Mutating a minibinder against an Aerococcus PTS EIIA protein

The target was a PTS EIIA type-2 domain-containing protein from an unclassified Aerococcus, possibly just one domain of it.

Target sequence: MEDEQIIIDKQNIIFNSDANSTAEVIRELADTLFECGHITDIEKFMDSVFEREREIPTSIGNGIAIPHGKSDVVLTSKISLAVLKKPIVWDGSDDEVKYIFLLAIKDGDQGDNHLRTLANLASRLMDDEFVEMLKGATNINELSFQ

Starting binder: QDKDRKDRERRLERRRLKRFNILFKILRIFGIDLQRDTEDANDEDREEYREEFKEMEKEFEERVEAFEEEELELKKKEKQ

Co-folded model of the target and the binder:
Amino acid sequence: MEDEQIIIDKQNIIFNSDANSTAEVIRELADTLFECGHITDIEKFMDSVFEREREIPTSIGNGIAIPHGKSDVVLTSKISLAVLKKPIVWDGSDDEVKYIFLLAIKDGDQGDNHLRTLANLASRLMDDEFVEMLKGATNINELSFQ
Amino acid sequence: QDKDRKDRERRLERRRLKRFNILFKILRIFGIDLQRDTEDANDEDREEYREEFKEMEKEFEERVEAFEEEELELKKKEKQ
Repeated sequence: MEDEQIIIDKQNIIFNSDANSTAEVIRELADTLFECGHITDIEKFMDSVFEREREIPTSIGNGIAIPHGKSDVVLTSKISLAVLKKPIVWDGSDDEVKYIFLLAIKDGDQGDNHLRTLANLASRLMDDEFVEMLKGATNINELSFQ
Repeated sequence: QDKDRKDRERRLERRRLKRFNILFKILRIFGIDLQRDTEDANDEDREEYREEFKEMEKEFEERVEAFEEEELELKKKEKQ
């Protein structure tokens, strides 16, 4: 099975975030998506993310969470990443999280695109070499998503 | 020597268990996403989404098996 490349624009990566809560880091990432023109309404997008988080938290282990929201305010489906300075306890779980992959999903990207995007990301997050690269990076330029 | 081997075996088992736990969490997350995407779908579309989810599960299981097989092959080369 061939690995598909994950593409995360450096403008949507926050390295060494000072966020202290789940809501703070999600808002930081949503702000970058808004400034890049990928979403048109931060509050509506965040509502979609937290509505999903309330069903089941998206922390998965290895210090990683994959919050996501599907909304008509998303113009371009994108993955953004925050690396926290200090781990936080992810809301609704006992998991400590330091790496947050926020996915903005365009409404109208039904079934295949939504699940395939999450599947591609999840596949990389189960790869020990990828996770070790993520944990070993000391700056944004050491991050590789190929 | 036997202690070192058992320590390595415990590390490999912990990595395997962690990988499966991550898989289970991911599949549970995707199951919720599927349920939300299909709330208004008719029966034919709902069945199509279930088949896509089964294919995704198979892909994830195959990837986990590939990682474990690669680790086993590297172990064999170190012994040679």

All structures and outcomes here came from comparing computer predictions of the interface, not from measurement.

Step 1 combined I29V and D37F in the binder's first helix. I29 had rested against target T58 and made a backbone hydrogen bond to target R52, while D37 had a salt bridge to target K70 and a hydrogen bond to target H114. The pair was predicted to diminish binding and was dropped. The binder could no longer be placed reliably on the target, so there were no contacts to show which mutation was responsible.

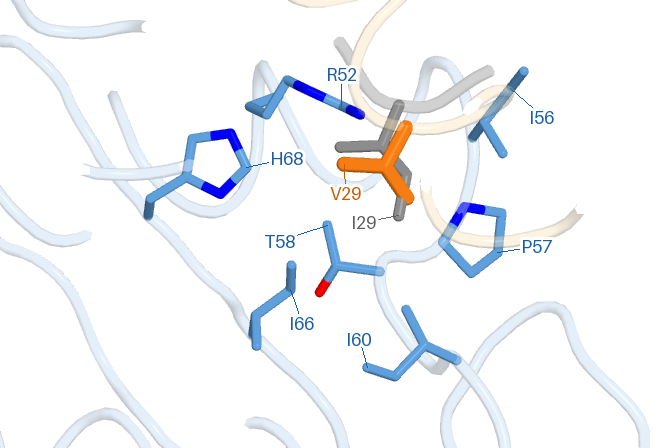
I29V is shown with the old side chain in gray, the new one in orange and target residues, including R52, T58 and I66, in blue. In every panel, a dashed line is a polar contact in that particular model; only those that persist from model to model count as bonds in the text.

Step 2 tried E59M in the second helix, where the glutamate had formed a salt bridge with target R116. Predicted binding hardly moved, and the starting design stayed. The methionine lay against target M1, and small gains in packing elsewhere may have offset the lost charge pair.

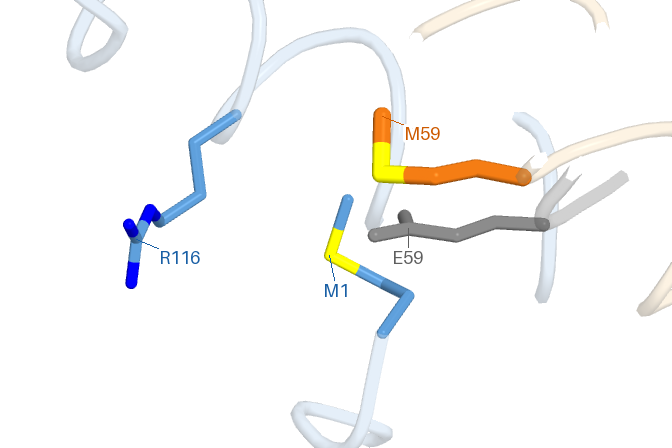
E59M is shown with target M1 and R116.

Step 3 made I29V alone, shortening the side chain that lay against target T58. The modelled interaction got weaker, so I29 stayed. Again no dependable bound arrangement emerged. Removing one methyl group was enough to do harm without D37F, which suggested that this spot needed the reach of isoleucine.

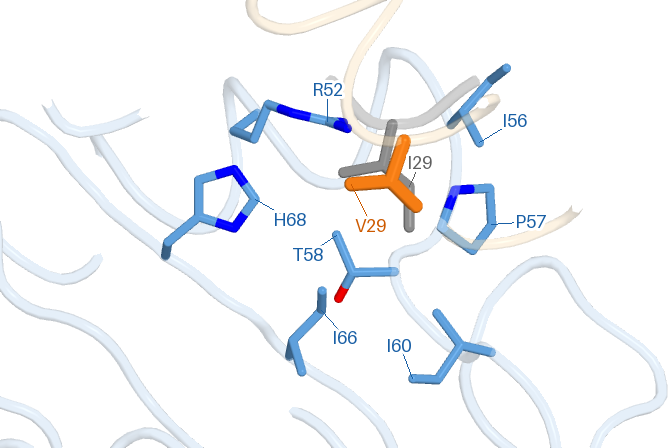
I29V is shown among target residues including R52, T58, I60 and I66.

Step 4 was D37L, replacing the aspartate that had paired with target K70 and H114. This was predicted to boost binding and became the best design so far. The leucine packed against target H114 and L115, and binder E52 gained a hydrogen bond to the backbone of target D112. Covering that patch was probably worth more than the salt bridge, since exposed charge pairs compete with water and often contribute little.

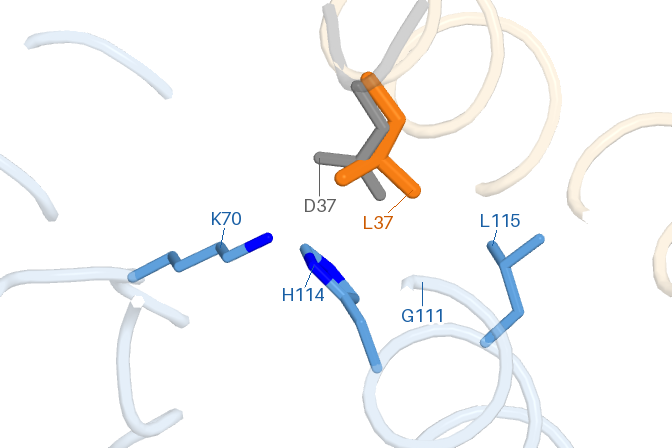
D37L is shown with target K70, G111, H114 and L115.

Step 5 paired L12R with M56I. Binder L12 had no lasting contact with the target, and M56, in the second helix, had touched target A119. Together they were expected to help, and both were carried forward. R12 made no steady contact either, but the new isoleucine reached target L115 and R116 as well as A119, and binder D33 gained a hydrogen bond to target H114. Broader packing along that target helix was a plausible reason, although neither mutation was tested alone.

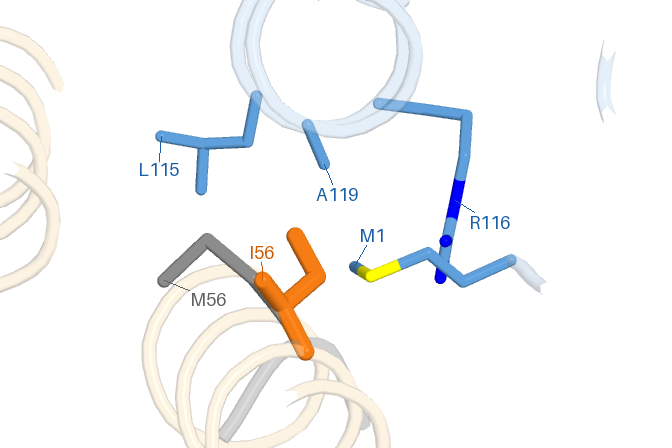
M56I is shown with target M1, L115, R116 and A119.

Step 6 introduced I26W and I29Y. Binder I26 had sat against target I60, A122 and M126, and I29 against target T58 and I66. The modelled interaction became much weaker, and both isoleucines were retained. The tryptophan added contacts with target I66 and L125. The tyrosine lay against target I56, T58 and I60 and hydrogen bonded to the backbone of P57 and S59, but the bond to R52 was gone. Binder I22 and L23 also lost their respective contacts with target I60 and M126, so the large rings may have gained contacts at the cost of the helix's overall fit.

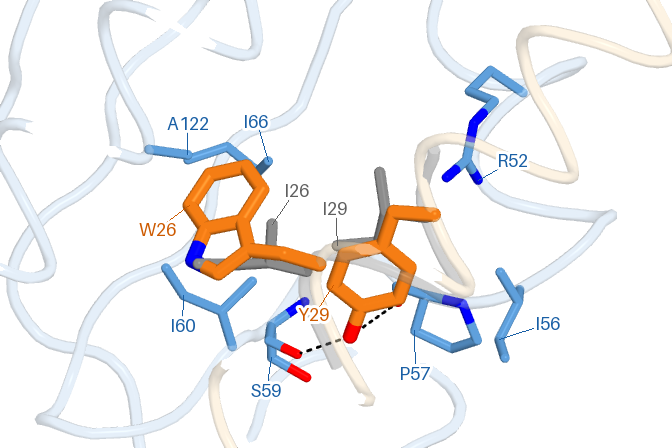
I29Y and I26W are shown with target residues including P57, S59, I60, I66 and A122.

Step 7 brought in K25R, R28V, I32V and R63L. Binder K25 had touched target I60 and paired with D95, R28 had grazed target I56, and I32 had rested on target R52, E55 and I56. Binder R63 had bonded to the backbone of target S123 and paired with D127. The set left predicted binding about where it was and was not kept. R25 preserved the salt bridge, both valines made the same contacts as their predecessors, and L63 traded polar bonds for packing on target S123. The mutations may have been individually mild or may have cancelled out.

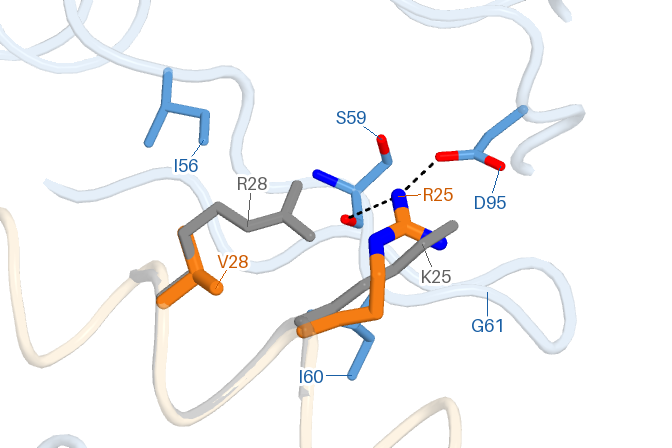
K25R and R28V are shown with target I56, S59, I60, G61 and D95.

Step 8 combined I29M, at the contact with target T58 and I66, and L37V, at the contact with target H114 and L115. These were expected to hurt and were discarded. The methionine kept both packing partners and extended to target H68 and L118, but the backbone bond to R52 disappeared. The shorter valine no longer reached target L115. Either loss could have explained the result.

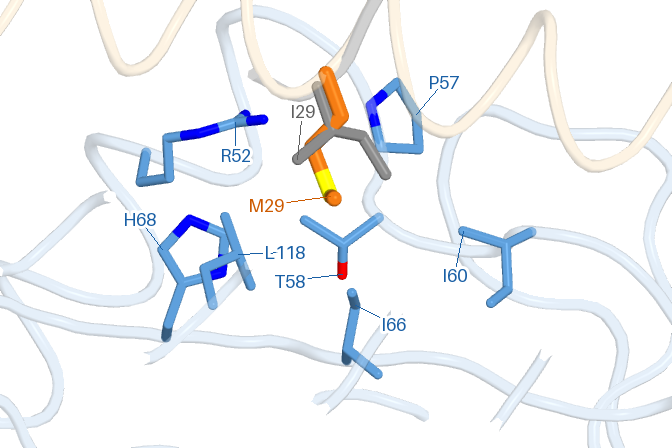
I29M is shown with target residues including T58, I66, H68 and L118.

Step 9 made R19V, L23E, I29K and E59Q. Binder R19 and E59 had formed salt bridges with target D128 and R116, respectively, while L23 had touched target M126 and I29 had touched target T58 and I66. Predicted binding fell sharply, and none of the mutations was kept. The binder's placement was too uncertain to read contacts from. Removing salt bridges while putting charges at nonpolar contacts probably disrupted too much at once.

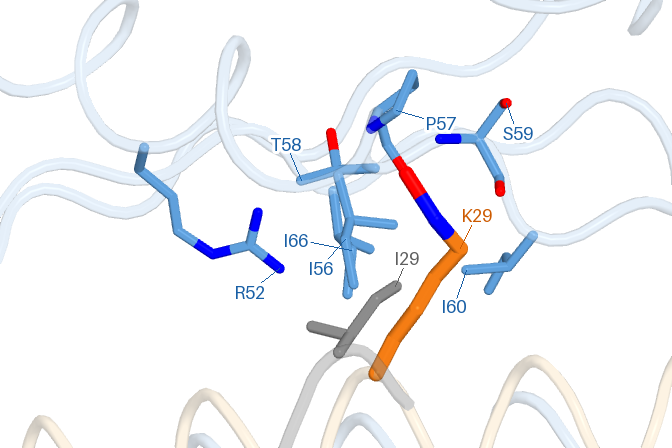
I29K is shown with target residues including R52, T58, I60 and I66.

Step 10 tested K25L, at the lysine that lay across target I60 and paired with target D95. The mutation was predicted to diminish binding, so the lysine stayed. Leucine still touched I60 but could not make the salt bridge, and binder L23 lost contact with target M126. Since arginine had preserved the bridge in step 7, this position seemed to benefit from both a nonpolar stem and a positive tip.

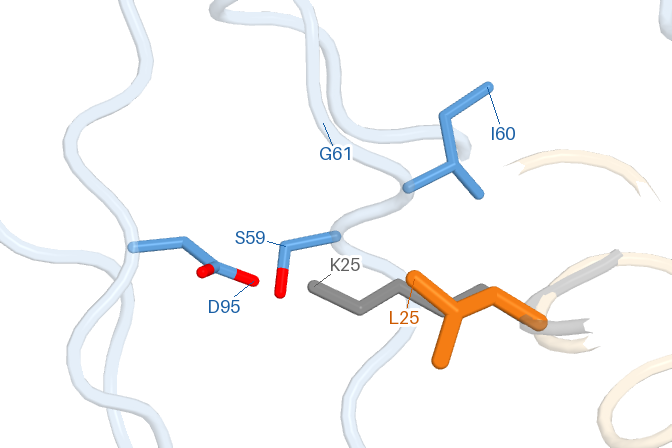
K25L is shown with target S59, I60, G61 and D95.

Step 11 combined R15M, F30I, I32V and E48R. Binder R15 had only brushed target D128, and E48 had no consistent partner. F30 had covered target L115, L118 and A119, and I32 had met target R52, E55 and I56. The modelled interaction got stronger, and all four mutations entered the best design so far. M15 and R48 made no steady contacts, and V32 kept its predecessor's partners. I30 held on to target L118 and A119, while binder L34 took over the contact with L115 and binder D33 reached L118. A smaller residue at position 30 may have let its neighbors settle closer, but its contribution was not isolated.

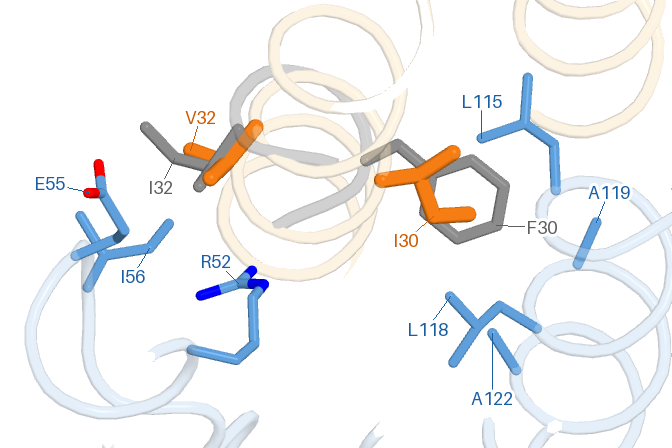
F30I and I32V are shown with target residues including R52, E55, I56, L115, L118 and A119.

Step 12 tried I29K by itself, again replacing the isoleucine that touched target T58 and I66. It was expected to hurt and was rejected. The backbone bond to target R52 survived, but the lysine turned toward target I56 and hydrogen bonded to the backbone of P57 and S59. Those polar bonds apparently did not repay the lost packing on T58 and I66.

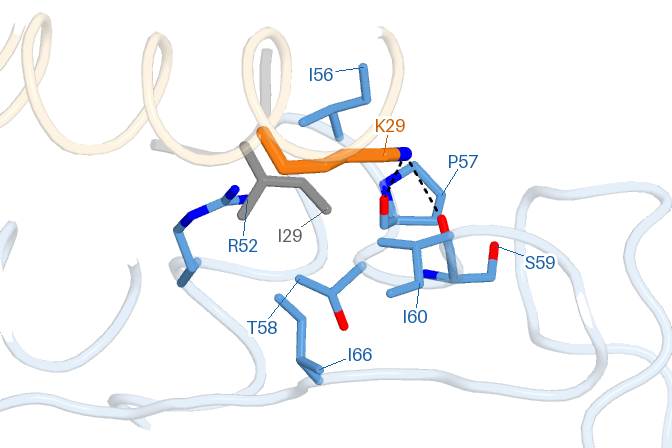
I29K is shown with target residues including R52, I56, P57 and S59.

Step 13 was E69Q, at a second-helix position with no lasting target contact. It made no real difference to predicted binding and was not adopted. The glutamine found no partner either, as might be expected for a residue away from the interface.

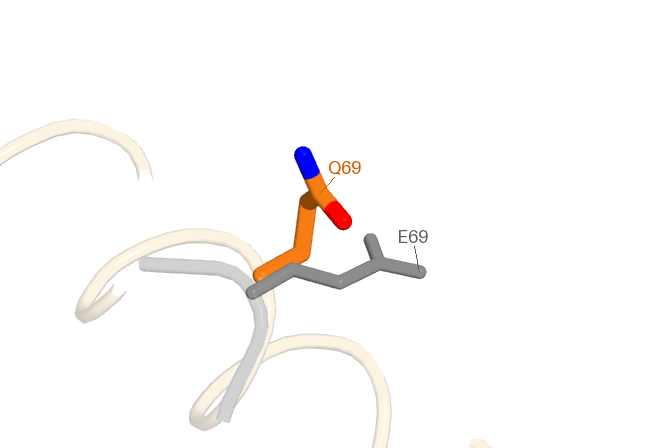
E69Q is shown with no target residue close enough to draw.

Step 14 made R16K in the first helix, where the arginine had no regular contact with the target. The modelled interaction held steady, and R16 remained. Lysine kept the positive charge and also stayed unengaged, so there was probably little for the target to sense.

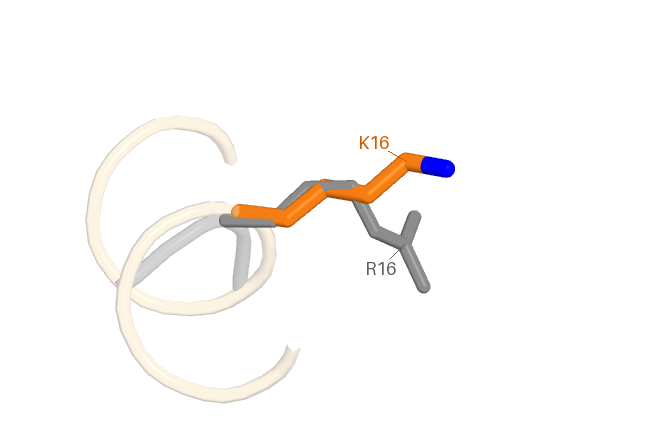
R16K is shown without target residues, as none lay near enough.

Step 15 paired I26E with E52W. Binder I26 had packed against target I60, A122 and M126, while E52 had only skimmed target L115 and R116. The pair was predicted to diminish binding greatly and was dropped. E26 had the same nonpolar neighbors, and W52 lay on target D112 and R116. Meanwhile, binder E59 lost its salt bridge to R116, and binder Y49 and F60 lost contact with target D112 and A119, respectively. Burying a carboxylate was a likely cost, but the tryptophan may also have disturbed the second helix.

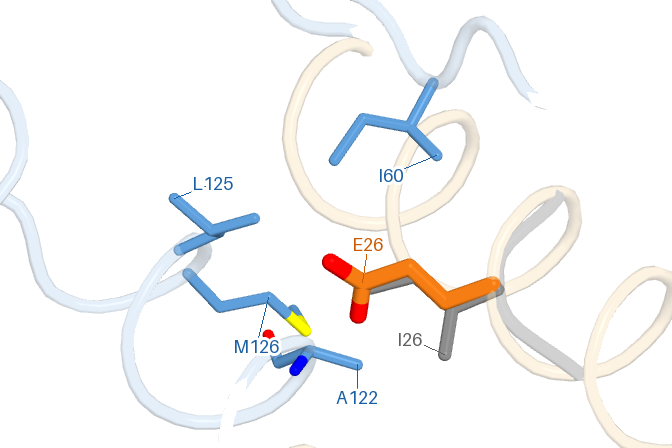
I26E is shown with target I60, A122, L125 and M126.

Step 16 tested I26T at that same contact with target I60, A122 and M126. Predicted binding was essentially unchanged, and isoleucine stayed. Threonine touched only A122, but binder R19 and I22 picked up contacts with target M126. The position thus tolerated a small, uncharged, branched residue, perhaps because neighbors covered for it.

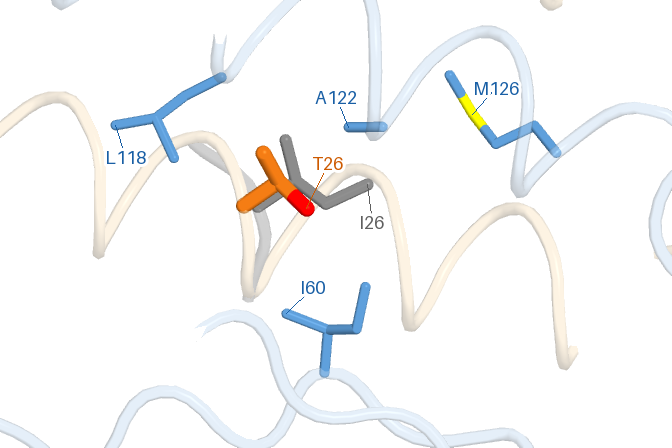
I26T is shown with target I60, L118, A122 and M126.

Step 17 introduced I30Y where the isoleucine had rested on target L118 and A119. The modelled interaction got far weaker, so I30 was retained. Tyrosine touched both residues and hydrogen bonded to their backbone, but binder D33 lost its packing on target H114 and L118, and binder L34 came off target L115. The ring probably undid the close fit seen in step 11. Since phenylalanine had been accommodated here earlier, the extra length and polarity of the hydroxyl may have added to the cost.

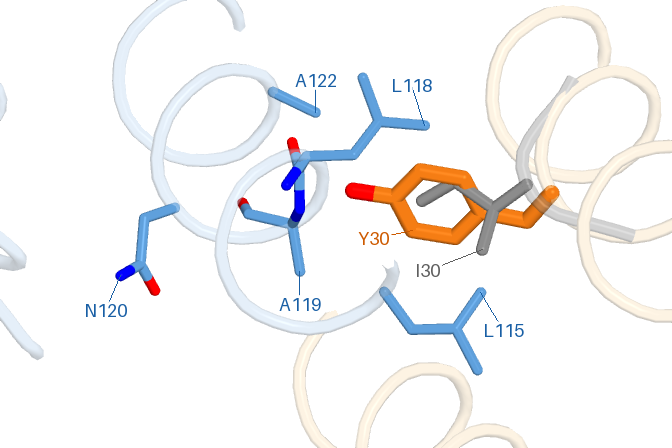
I30Y is shown with target L115, L118, A119, N120 and A122.

Step 18 made E55K on the binder, whose glutamate had only marginal contact with target R116. It was expected neither to help nor to hurt and was left out. The lysine was just as peripheral, which probably explained why reversing the charge near an arginine mattered so little.

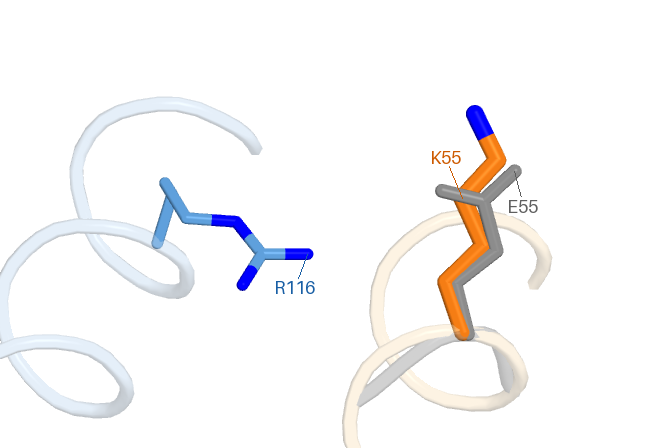
Binder mutation E55K is shown with target R116.

The best design overall was the one from step 11, carrying L12R, R15M, F30I, I32V, D37L, E48R and M56I. It had a confidently modelled interface and was predicted to bind far better than the starting design.

Final binder: QDKDRKDRERRRERMRLKRFNILFKILRIIGVDLQRLTEDANDEDRERYREEFKEIEKEFEERVEAFEEEELELKKKEKQ

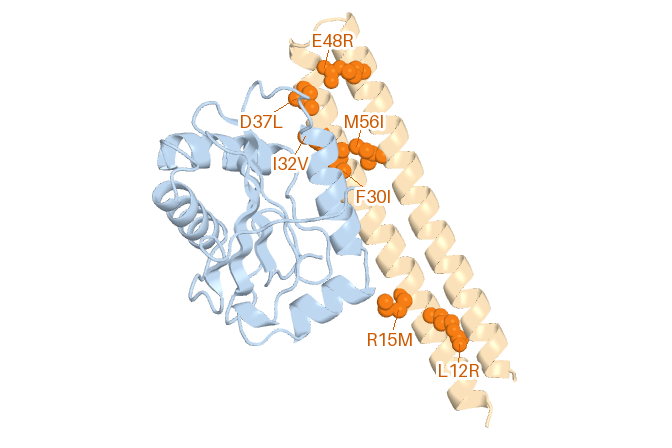
The whole final complex is shown with the target in pale blue, the binder in pale orange and the side chains that differ from the start as orange spheres.

For this target, the predictions favored a first helix with closely fitting aliphatic side chains. Position 29 did best as isoleucine against target T58 and I66: valine and lysine each lowered predicted binding alone, and methionine and tyrosine appeared only in losing combinations. Position 26 accepted isoleucine or threonine near target A122. Leucine at 37, against target H114 and L115, gave the only gain traced to a single mutation. Isoleucines at 30 and 56, which between them covered target L115, L118 and A119, each belonged to a winning combination.

Around that core, the predictions favored a long, positive side chain at 25 to pair with target D95. The best design also kept binder D33 against target R52, H68 and H114, binder R36 and R19 in salt bridges, and binder F60 on the target surface from A119 to M126, though none was tested individually. The changes to avoid were tyrosine at 30, a charge or a shorter side chain at 29, and loss of the charge at 25. Evidence from combinations also argued against large rings at 26 and 29 and an acidic residue at 26. Extra contacts from one side chain did not raise predicted binding when its neighbors lost their packing.